Student: A phenylalanine near the end of the target's last helix stands out in this site. The target is a DNA-binding helix-turn-helix protein from Actinomycetes: MSDTSEFEDRSSDWKTGTWPQKLWREAVGETIREARTERGDRLTDVAERAGVSTQYLSEIERGLKDPSSEVLHAVSGALDLTTREVTRRSSELIECATARLEVFLAA

The starting binder is a nanobody, numbered sequentially along its chain: QVQLVESGGGLVQPGGSLRLSCAASRSLAGILVAGWYRQAPGKERESVASHLFLSLTNYADSVKGRFTISRDNAKNTVYLQMNSLKPEDTAVYYCTTLDRSETSPSWGQGTQVTVSS

Modelled complex:
């Protein structure tokens, strides 16, 4: 975080510079969506409890936006989850998805 | 066990476009990988486009820039938009998915795409 300005000097196209962040934000979004639907909550209910707009929460769930740590904490709390648990579930989802991609490509 | 039904194939002139659809019999929310394969007569089946999660995509070099995979979870449908079609794209196109619990992909029965003048 402290080196953000130096990262801008490094080429983001040296390989697949945005792929890991895209994978992570999509996994977090899916985790949030799953937790919300498991509870039977509507987008509007969770967004209100978290203090964000319904559209912004929808974009988070769809992996279109990176929530700040503060927003992620608020959304997690609105789902009766800690940020730690959301992170853990997201990491597990990435492991499962990459394992499934390997099976898919071997087909 | 998900059932997959492809549609949208047909005969088209070179340079034309087609949009393939793949309807799933149940929710795609648990599907981690979806994709399109094709098989031309006398050739091995090859991956054309694949989709991990919501927007992470991969394409065969021969179709990159011309084909776009997408999905609509609300409609339980995966799409393949095919533009600038060439005779070499002639094949049976298969939709395929793999969810968290499956050990092998589910396959549709295929839809024929024929590109000829």
């Amino acid at each position: 975080m402290s080196d953000t300005s130096e990262f801008e000097d490094r080429s983001s196209d040296w390989k697949t510079g945005t792929w890991p962040q895209k994978l992570w934000r999509e996994a977090v979004g899916e985790t949030i969506r799953e937790a919300r639907t498991e509870r039977g909550d509507r987008l509007t209910d969770v967004a209100e409890r978290a203090g964000v707009s319904t559209q912004y929460l929808s974009e988070i769930e769809r992996g279109l936006k990176d929530p700040s740590s503060e927003v992620l904490h608020a959304v997690s709390g609105a789902l009766d989850l800690t940020t730690r648990e959301v992170t853990r579930r997201s990491s597990e989802l990435i492991e499962c998805a990459t394992a499934r991609l390997e099976v898919f490509l071997a087909a | 066990q998900v059932q997959l039904v492809e549609s949208g194939g047909g005969l088209v002139q070179p340079g034309g476009s087609l949009r393939l659809s793949c309807a799933a019999s149940r929710s795609l929310a648990g599907i981690l990988v979806a994709g399109w394969y094709r098989q031309a007569p006398g050739k091995e089946r090859e991956s054309v486009a694949s989709h991990l999660f919501l927007s992470l995509t991969n394409y065969a070099d021969s179709v990159k820039g011309r084909f776009t995979i997408s999905r609509d979870n609300a409609k339980n449908t995966v799409y393949l938009q095919m533009n600038s079609l060439k005779p070499e794209d002639t094949a049976v196109y298969y939709c395929t998915t793999l969810d968290r619990s499956e050990t092998s992909p589910s396959w549709g029965q295929g839809t024929q795409v024929t590109v000829s003048s």

Where do they meet?

Tutor: That residue, the target's Phe104, touches the binder's Val33, Tyr37, Thr96 and Leu98. The binder's CDR2 loop lies against the target's Leu23 and Glu26. Every structure and outcome here is computed, with no laboratory measurement behind it.

Student: Does A29R/L98I strengthen predicted binding?

Tutor: Yes, and it becomes the current lead. In CDR1, Arg29 packs against the target's Arg33 despite their like charges, where alanine only grazed it. In CDR3, Ile98 keeps leucine's contacts with the target's Arg100, Val103 and Phe104. Neither substitution can take sole credit.

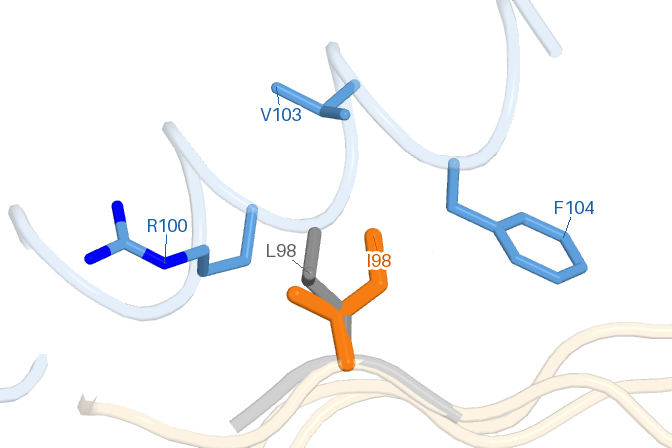
L98I beside the target's Arg100, Val103 and Phe104, with the old side chain gray, the new orange and target residues blue. Dashes in these pictures mark polar contacts in a single prediction; the discussion ignores those that don't recur across predictions.

Student: Any binding penalty from N58P/D99E?

Tutor: Yes, a predicted penalty. Pro58 loses asparagine's contact with the target's Trp14, while position 99 remains peripheral. The binder shifts, perhaps because proline constrains the CDR2 backbone.

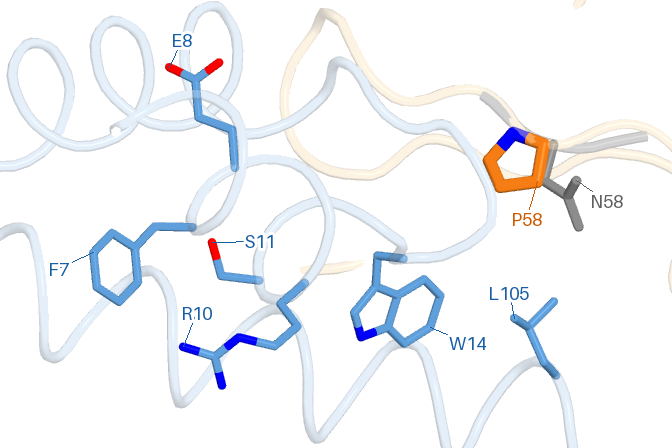
N58P near the target's Trp14 and Leu105.

Student: Any benefit from R29Q/T57I?

Tutor: None; the pair is a predicted liability. Gln29 adds a hydrogen bond to the target's Arg33, and Ile57 gives up a faint touch on its Trp14, which the binder's Leu52 also leaves. The contacts don't clearly explain the decline.

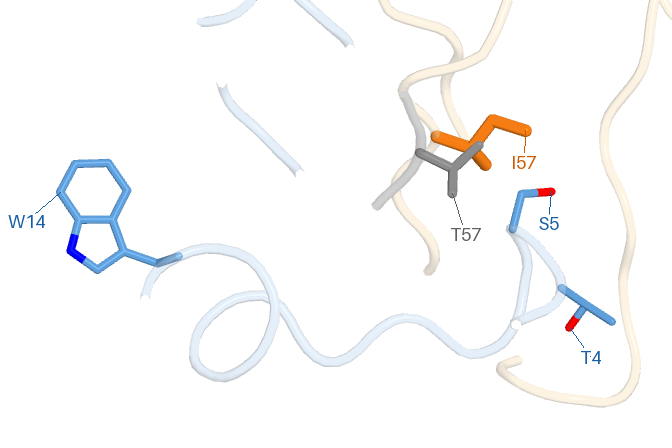
T57I near the target's Trp14.

Student: Does the S55A/R100K variant outperform the current lead?

Tutor: No, it is predicted to underperform. Ala55 loses serine's side-chain hydrogen bonds to the target's Lys22 and Glu26. In CDR3, Lys100 keeps the salt bridge to the target's Glu34 but loses packing on its Leu93. Either loss could matter.

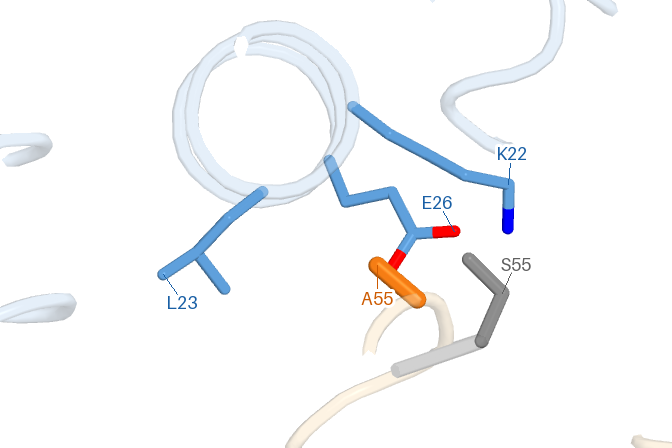
S55A beside the target's Lys22 and Glu26.

Student: Does S55Y/D99Y tighten binding?

Tutor: No, modelled binding stays about the same. Tyr55 keeps the backbone hydrogen bond to the target's Glu26 and replaces serine's side-chain bonds with packing, so those bonds seem replaceable. Position 99 stays marginal.

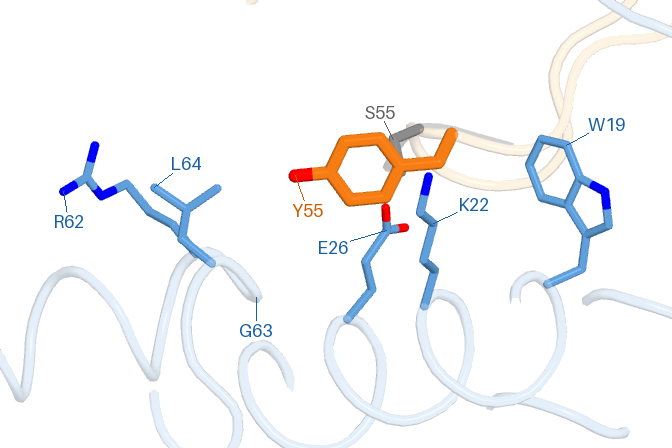
S55Y near the target's Lys22 and Glu26.

Student: Is there a cost to L52F/F53I?

Tutor: Yes, binding is predicted to weaken. In CDR2, Phe52 trades the target's Trp14 for Thr98. Ile53 picks up the target's Ala97 but loses Ala27, Glu30 and Leu93. A short, branched side chain may span these two helices poorly.

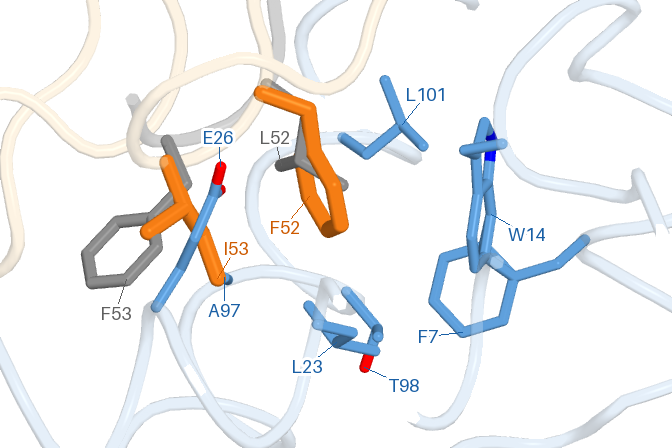
L52F/F53I among the target's Leu23, Glu26, Ala97 and Leu101.

Student: Anything gained from N58L/Y59N?

Tutor: No predicted benefit, and no harm. Leu58 extends beyond the target's Trp14 to Trp19 and Leu101, while Asn59 only brushes its Ser11. Extra hydrophobic contact doesn't automatically pay.

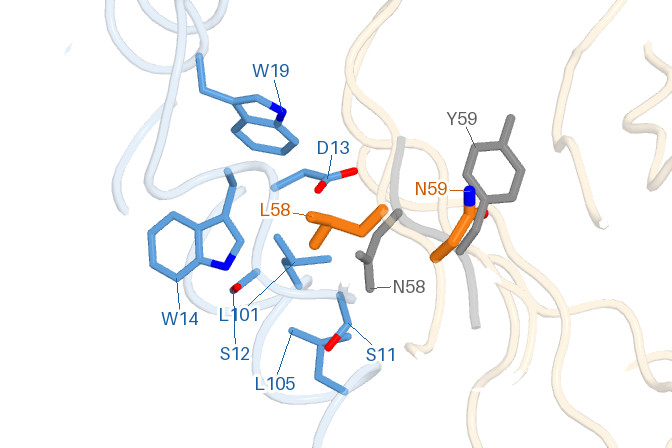
N58L/Y59N near the target's Trp14, Trp19 and Leu101.

Student: Is it fair to say R29S/T96A beats the current lead?

Tutor: No, its computed performance is on par. Ser29 largely withdraws from the target's Arg33, and Ala96 still meets its Phe104, as threonine did. The binder's Arg29 therefore looks dispensable.

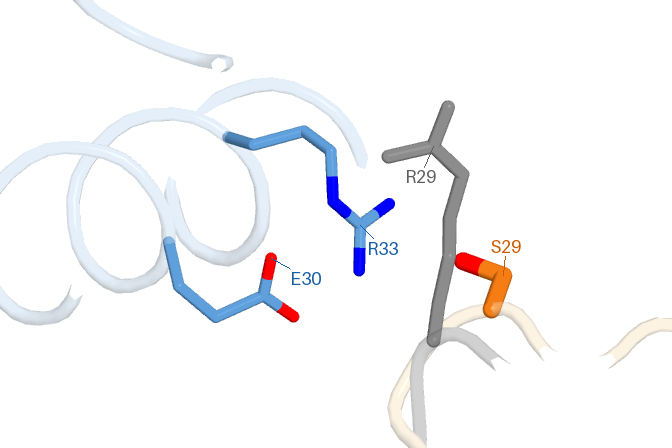
R29S near the target's Glu30 and Arg33.

Student: Does L54R strengthen binding?

Tutor: Yes, in the prediction, and this step sets the new lead. Arg54 in CDR2 keeps leucine's packing on the target's Glu26 and adds a salt bridge to Glu30. That acidic pair plausibly outweighs repulsion from the target's nearby Arg33.

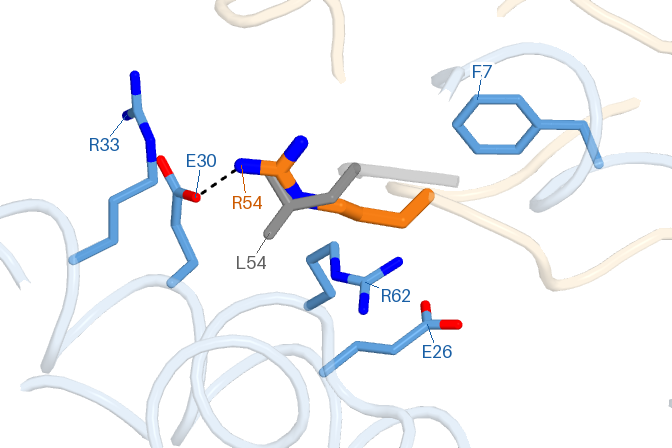
L54R among the target's Glu26, Glu30 and Arg33.

Student: Any penalty from L56K/R100V?

Tutor: Yes, a large predicted one, with no reliable placement of the binder. Leu56 had nestled against the target's Trp19, Lys22 and Leu23, an awkward spot for positive charge. Valine cannot supply the binder's salt bridge to Glu34. Either could be responsible.

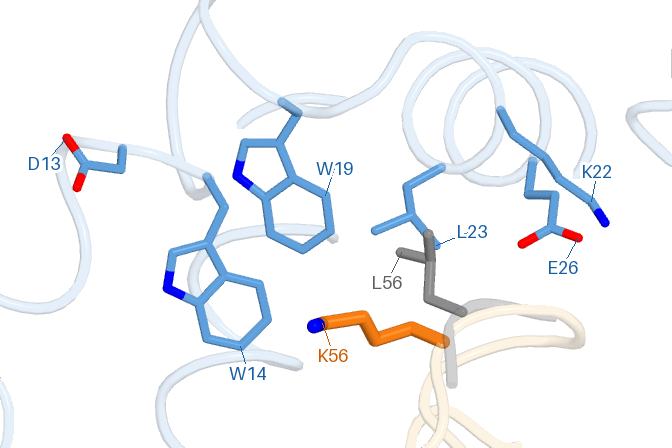
L56K with the target's Trp19, Lys22 and Leu23.

Student: Any benefit from L32E/S55Y?

Tutor: None; it is a severe liability in the prediction. Glu32 in CDR1 abandons leucine's packing on the target's Cys96, Ala97 and Arg100. The binder shifts, and Tyr55 packs against the target's Glu26 without serine's hydrogen bonds. Since an earlier lead tolerated Tyr55, the charge at 32 is the likelier cause.

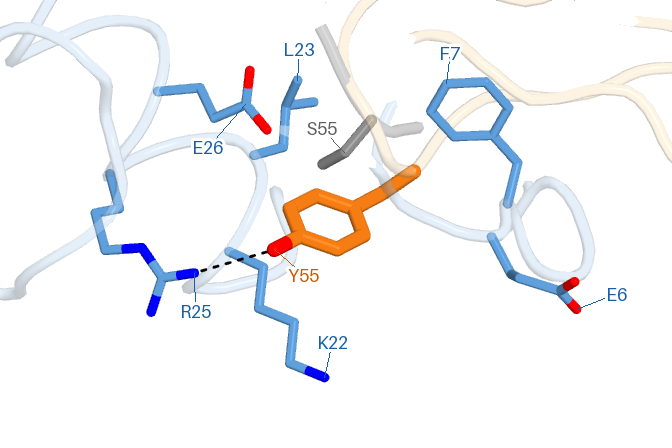
S55Y beside the target's Lys22 and Glu26.

Student: Would F53T/R100Y outperform the current lead?

Tutor: No, it is predicted to fall far short, without settling on a credible pose. Threonine is probably too small to cover the target's Leu23, Ala27 and Leu93 as phenylalanine did, and tyrosine lacks the charge to pair with its Glu34.

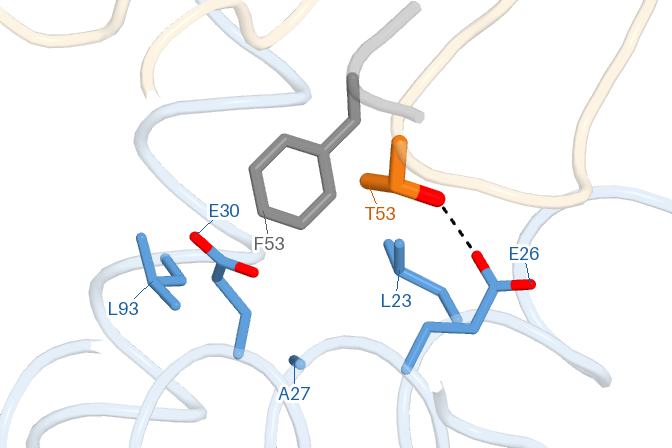
F53T with the target's Leu23, Ala27 and Leu93.

Student: Does G35V/S55R improve binding?

Tutor: No, modelled binding gets much weaker. Arg55 loses the hydrogen bonds to the target's Glu26 and approaches its like-charged Arg62. Val35, like glycine, only skims the target's Phe104, and the binder moves. Repulsion or added bulk could be to blame.

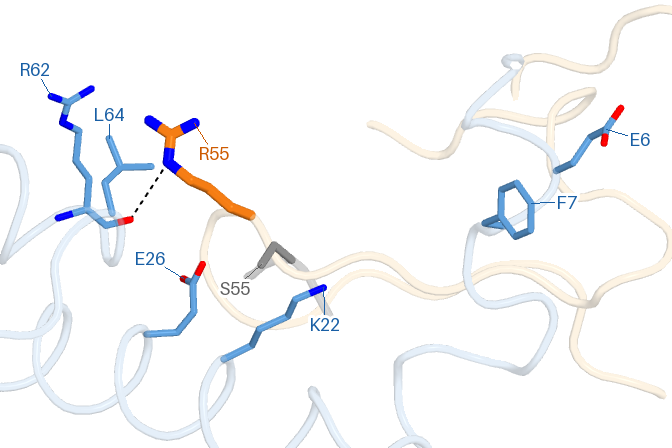
S55R near the target's Glu26, Arg62 and Leu64.

Student: Does V33N/N58D carry a penalty?

Tutor: Yes, a heavy predicted one. Val33 in CDR1 packed against the target's Arg100, Leu101 and Phe104, whereas asparagine makes only glancing contacts as the binder shifts. Position 58 has little contact before or after, so polarity at 33 is the stronger suspect.

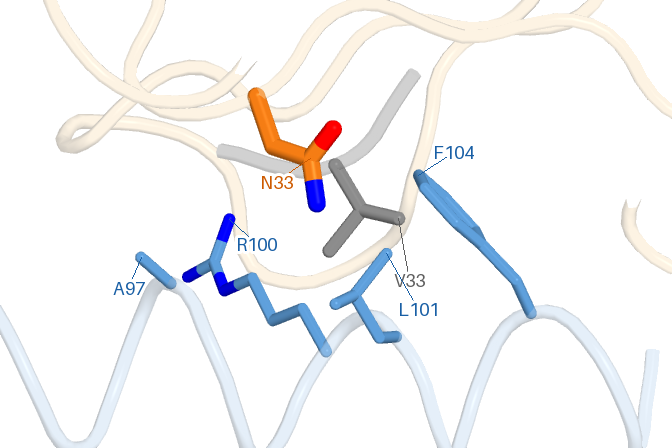
V33N near the target's Arg100, Leu101 and Phe104.

Student: Any advantage in L32F/S50H?

Tutor: Neither advantage nor harm is predicted. Phe32 keeps leucine's contacts and adds the target's Leu93, while His50 reaches its Leu101 as well as Phe104. Losses elsewhere, including the binder's Leu56 leaving Trp19, may offset this.

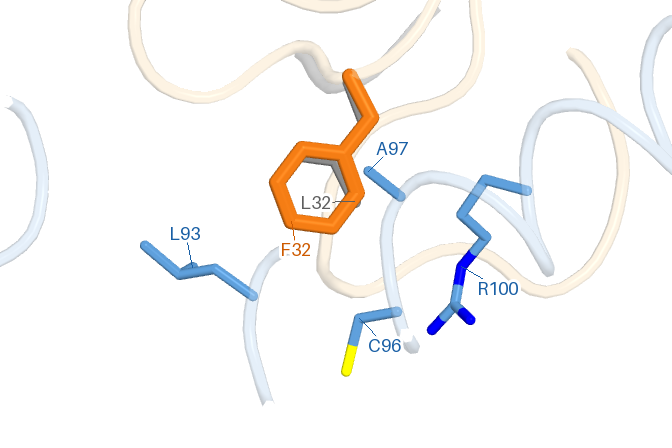
L32F beside the target's Leu93, Cys96, Ala97 and Arg100.

Student: Can we say T96N/R100Y surpasses the current lead?

Tutor: No, it does far worse in the prediction, and its pose is uncertain. The binder's Thr96 had touched the target's Phe104, where asparagine may be too polar, and its partner for the target's Glu34 is gone again.

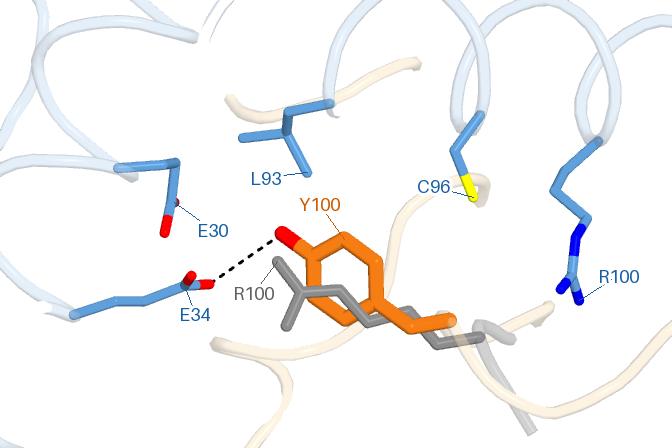
R100Y with the target's Glu34 and Leu93.

Student: Does T57R/R100Y strengthen binding?

Tutor: No, predicted binding drops sharply, again with no dependable pose. Thr57 had no lasting target contact. Losing the binder's Arg100 is the common thread across these unplaced variants, though it is never changed alone.

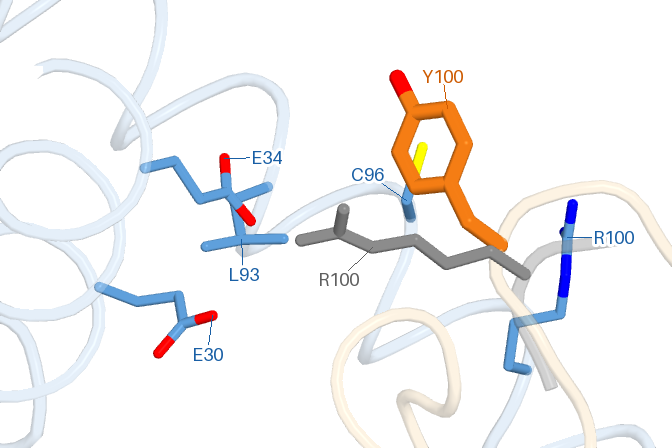
R100Y with the target's Glu30 and Glu34.

Student: Any penalty from I31V/S50Y?

Tutor: None; it brings a predicted bonus and becomes the lead. Ser50 in CDR2 touched only the target's Phe104, whereas tyrosine covers Leu101, Phe104 and Leu105. Position 31 stays off the interface, so the ring probably helps, although histidine's shorter reach brought no net gain. The pose shifts, and the binder's Arg54 exchanges its Glu30 salt bridge for packing on the target's Arg62.

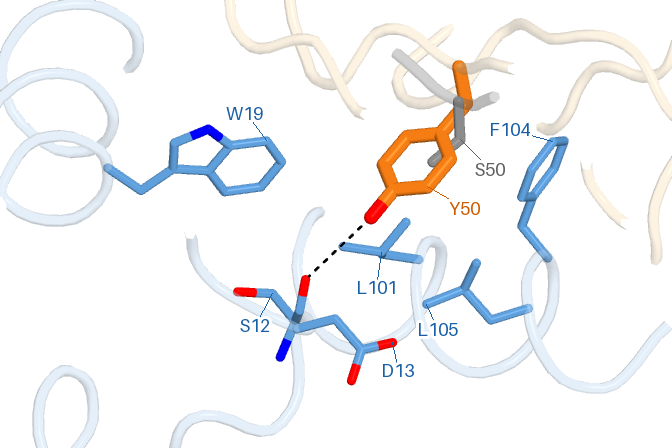
S50Y beside the target's Leu101, Phe104 and Leu105.

Student: Any benefit from F53M/D99S?

Tutor: Yes, a predicted benefit, and both are kept. Met53 touches the same target residues as phenylalanine: Leu23, Glu26, Ala27, Leu93 and Ala97. Ser99 preserves the backbone hydrogen bond to the target's Arg100. Methionine's flexibility may help, but unchanged contacts leave the gain unexplained.

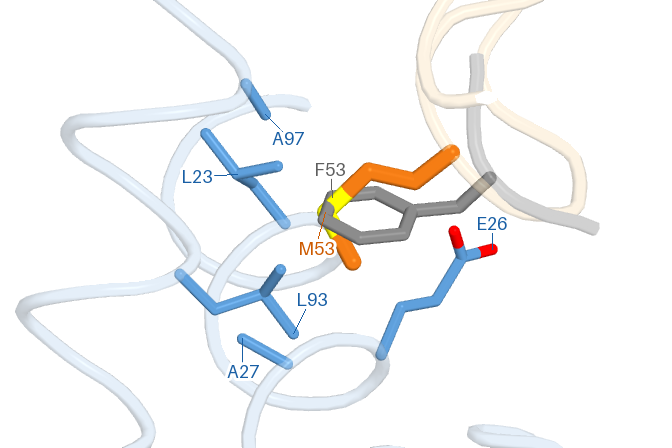
F53M among the target's Leu23, Ala27, Leu93 and Ala97.

Student: Which design is best overall?

Tutor: This one, carrying A29R/I31V/S50Y/F53M/L54R/L98I/D99S. It is predicted to bind far better than the start, with a confidently modelled interface: QVQLVESGGGLVQPGGSLRLSCAASRSLRGVLVAGWYRQAPGKERESVAYHLMRSLTNYADSVKGRFTISRDNAKNTVYLQMNSLKPEDTAVYYCTTISRSETSPSWGQGTQVTVSS

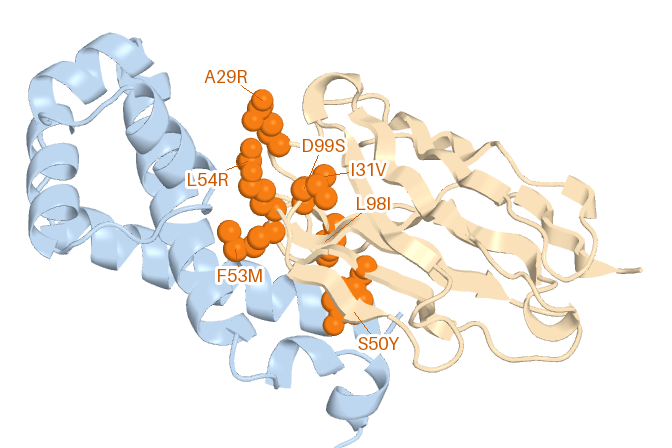
The final complex, with the target pale blue, the binder pale orange and side chains that differ from the start as orange spheres.

Student: What does this target want from a binder?

Tutor: The predictions favor hydrophobic cover along its last helix: leucine or phenylalanine at binder position 32, valine at 33, tyrosine at 50 and isoleucine at 98, with framework Tyr37 hydrogen-bonding to the backbone of the target's Phe104. They favor methionine or phenylalanine at 53, spanning the target's Leu23 and Leu93, with leucines at 52 and 56.

For polar contacts, they favor binder Arg100 against the target's Glu34, arginine at 54, and backbone hydrogen bonds from 54 and 55 to the target's Glu26. Binder positions 29 and 99 look more permissive.

The warnings come from paired substitutions, so they are less certain. The predictions discourage replacing the binder's Arg100, putting charged or polar groups at 32, 33 or 56, and using short, branched side chains at 53, arginine at 55 or proline at 58.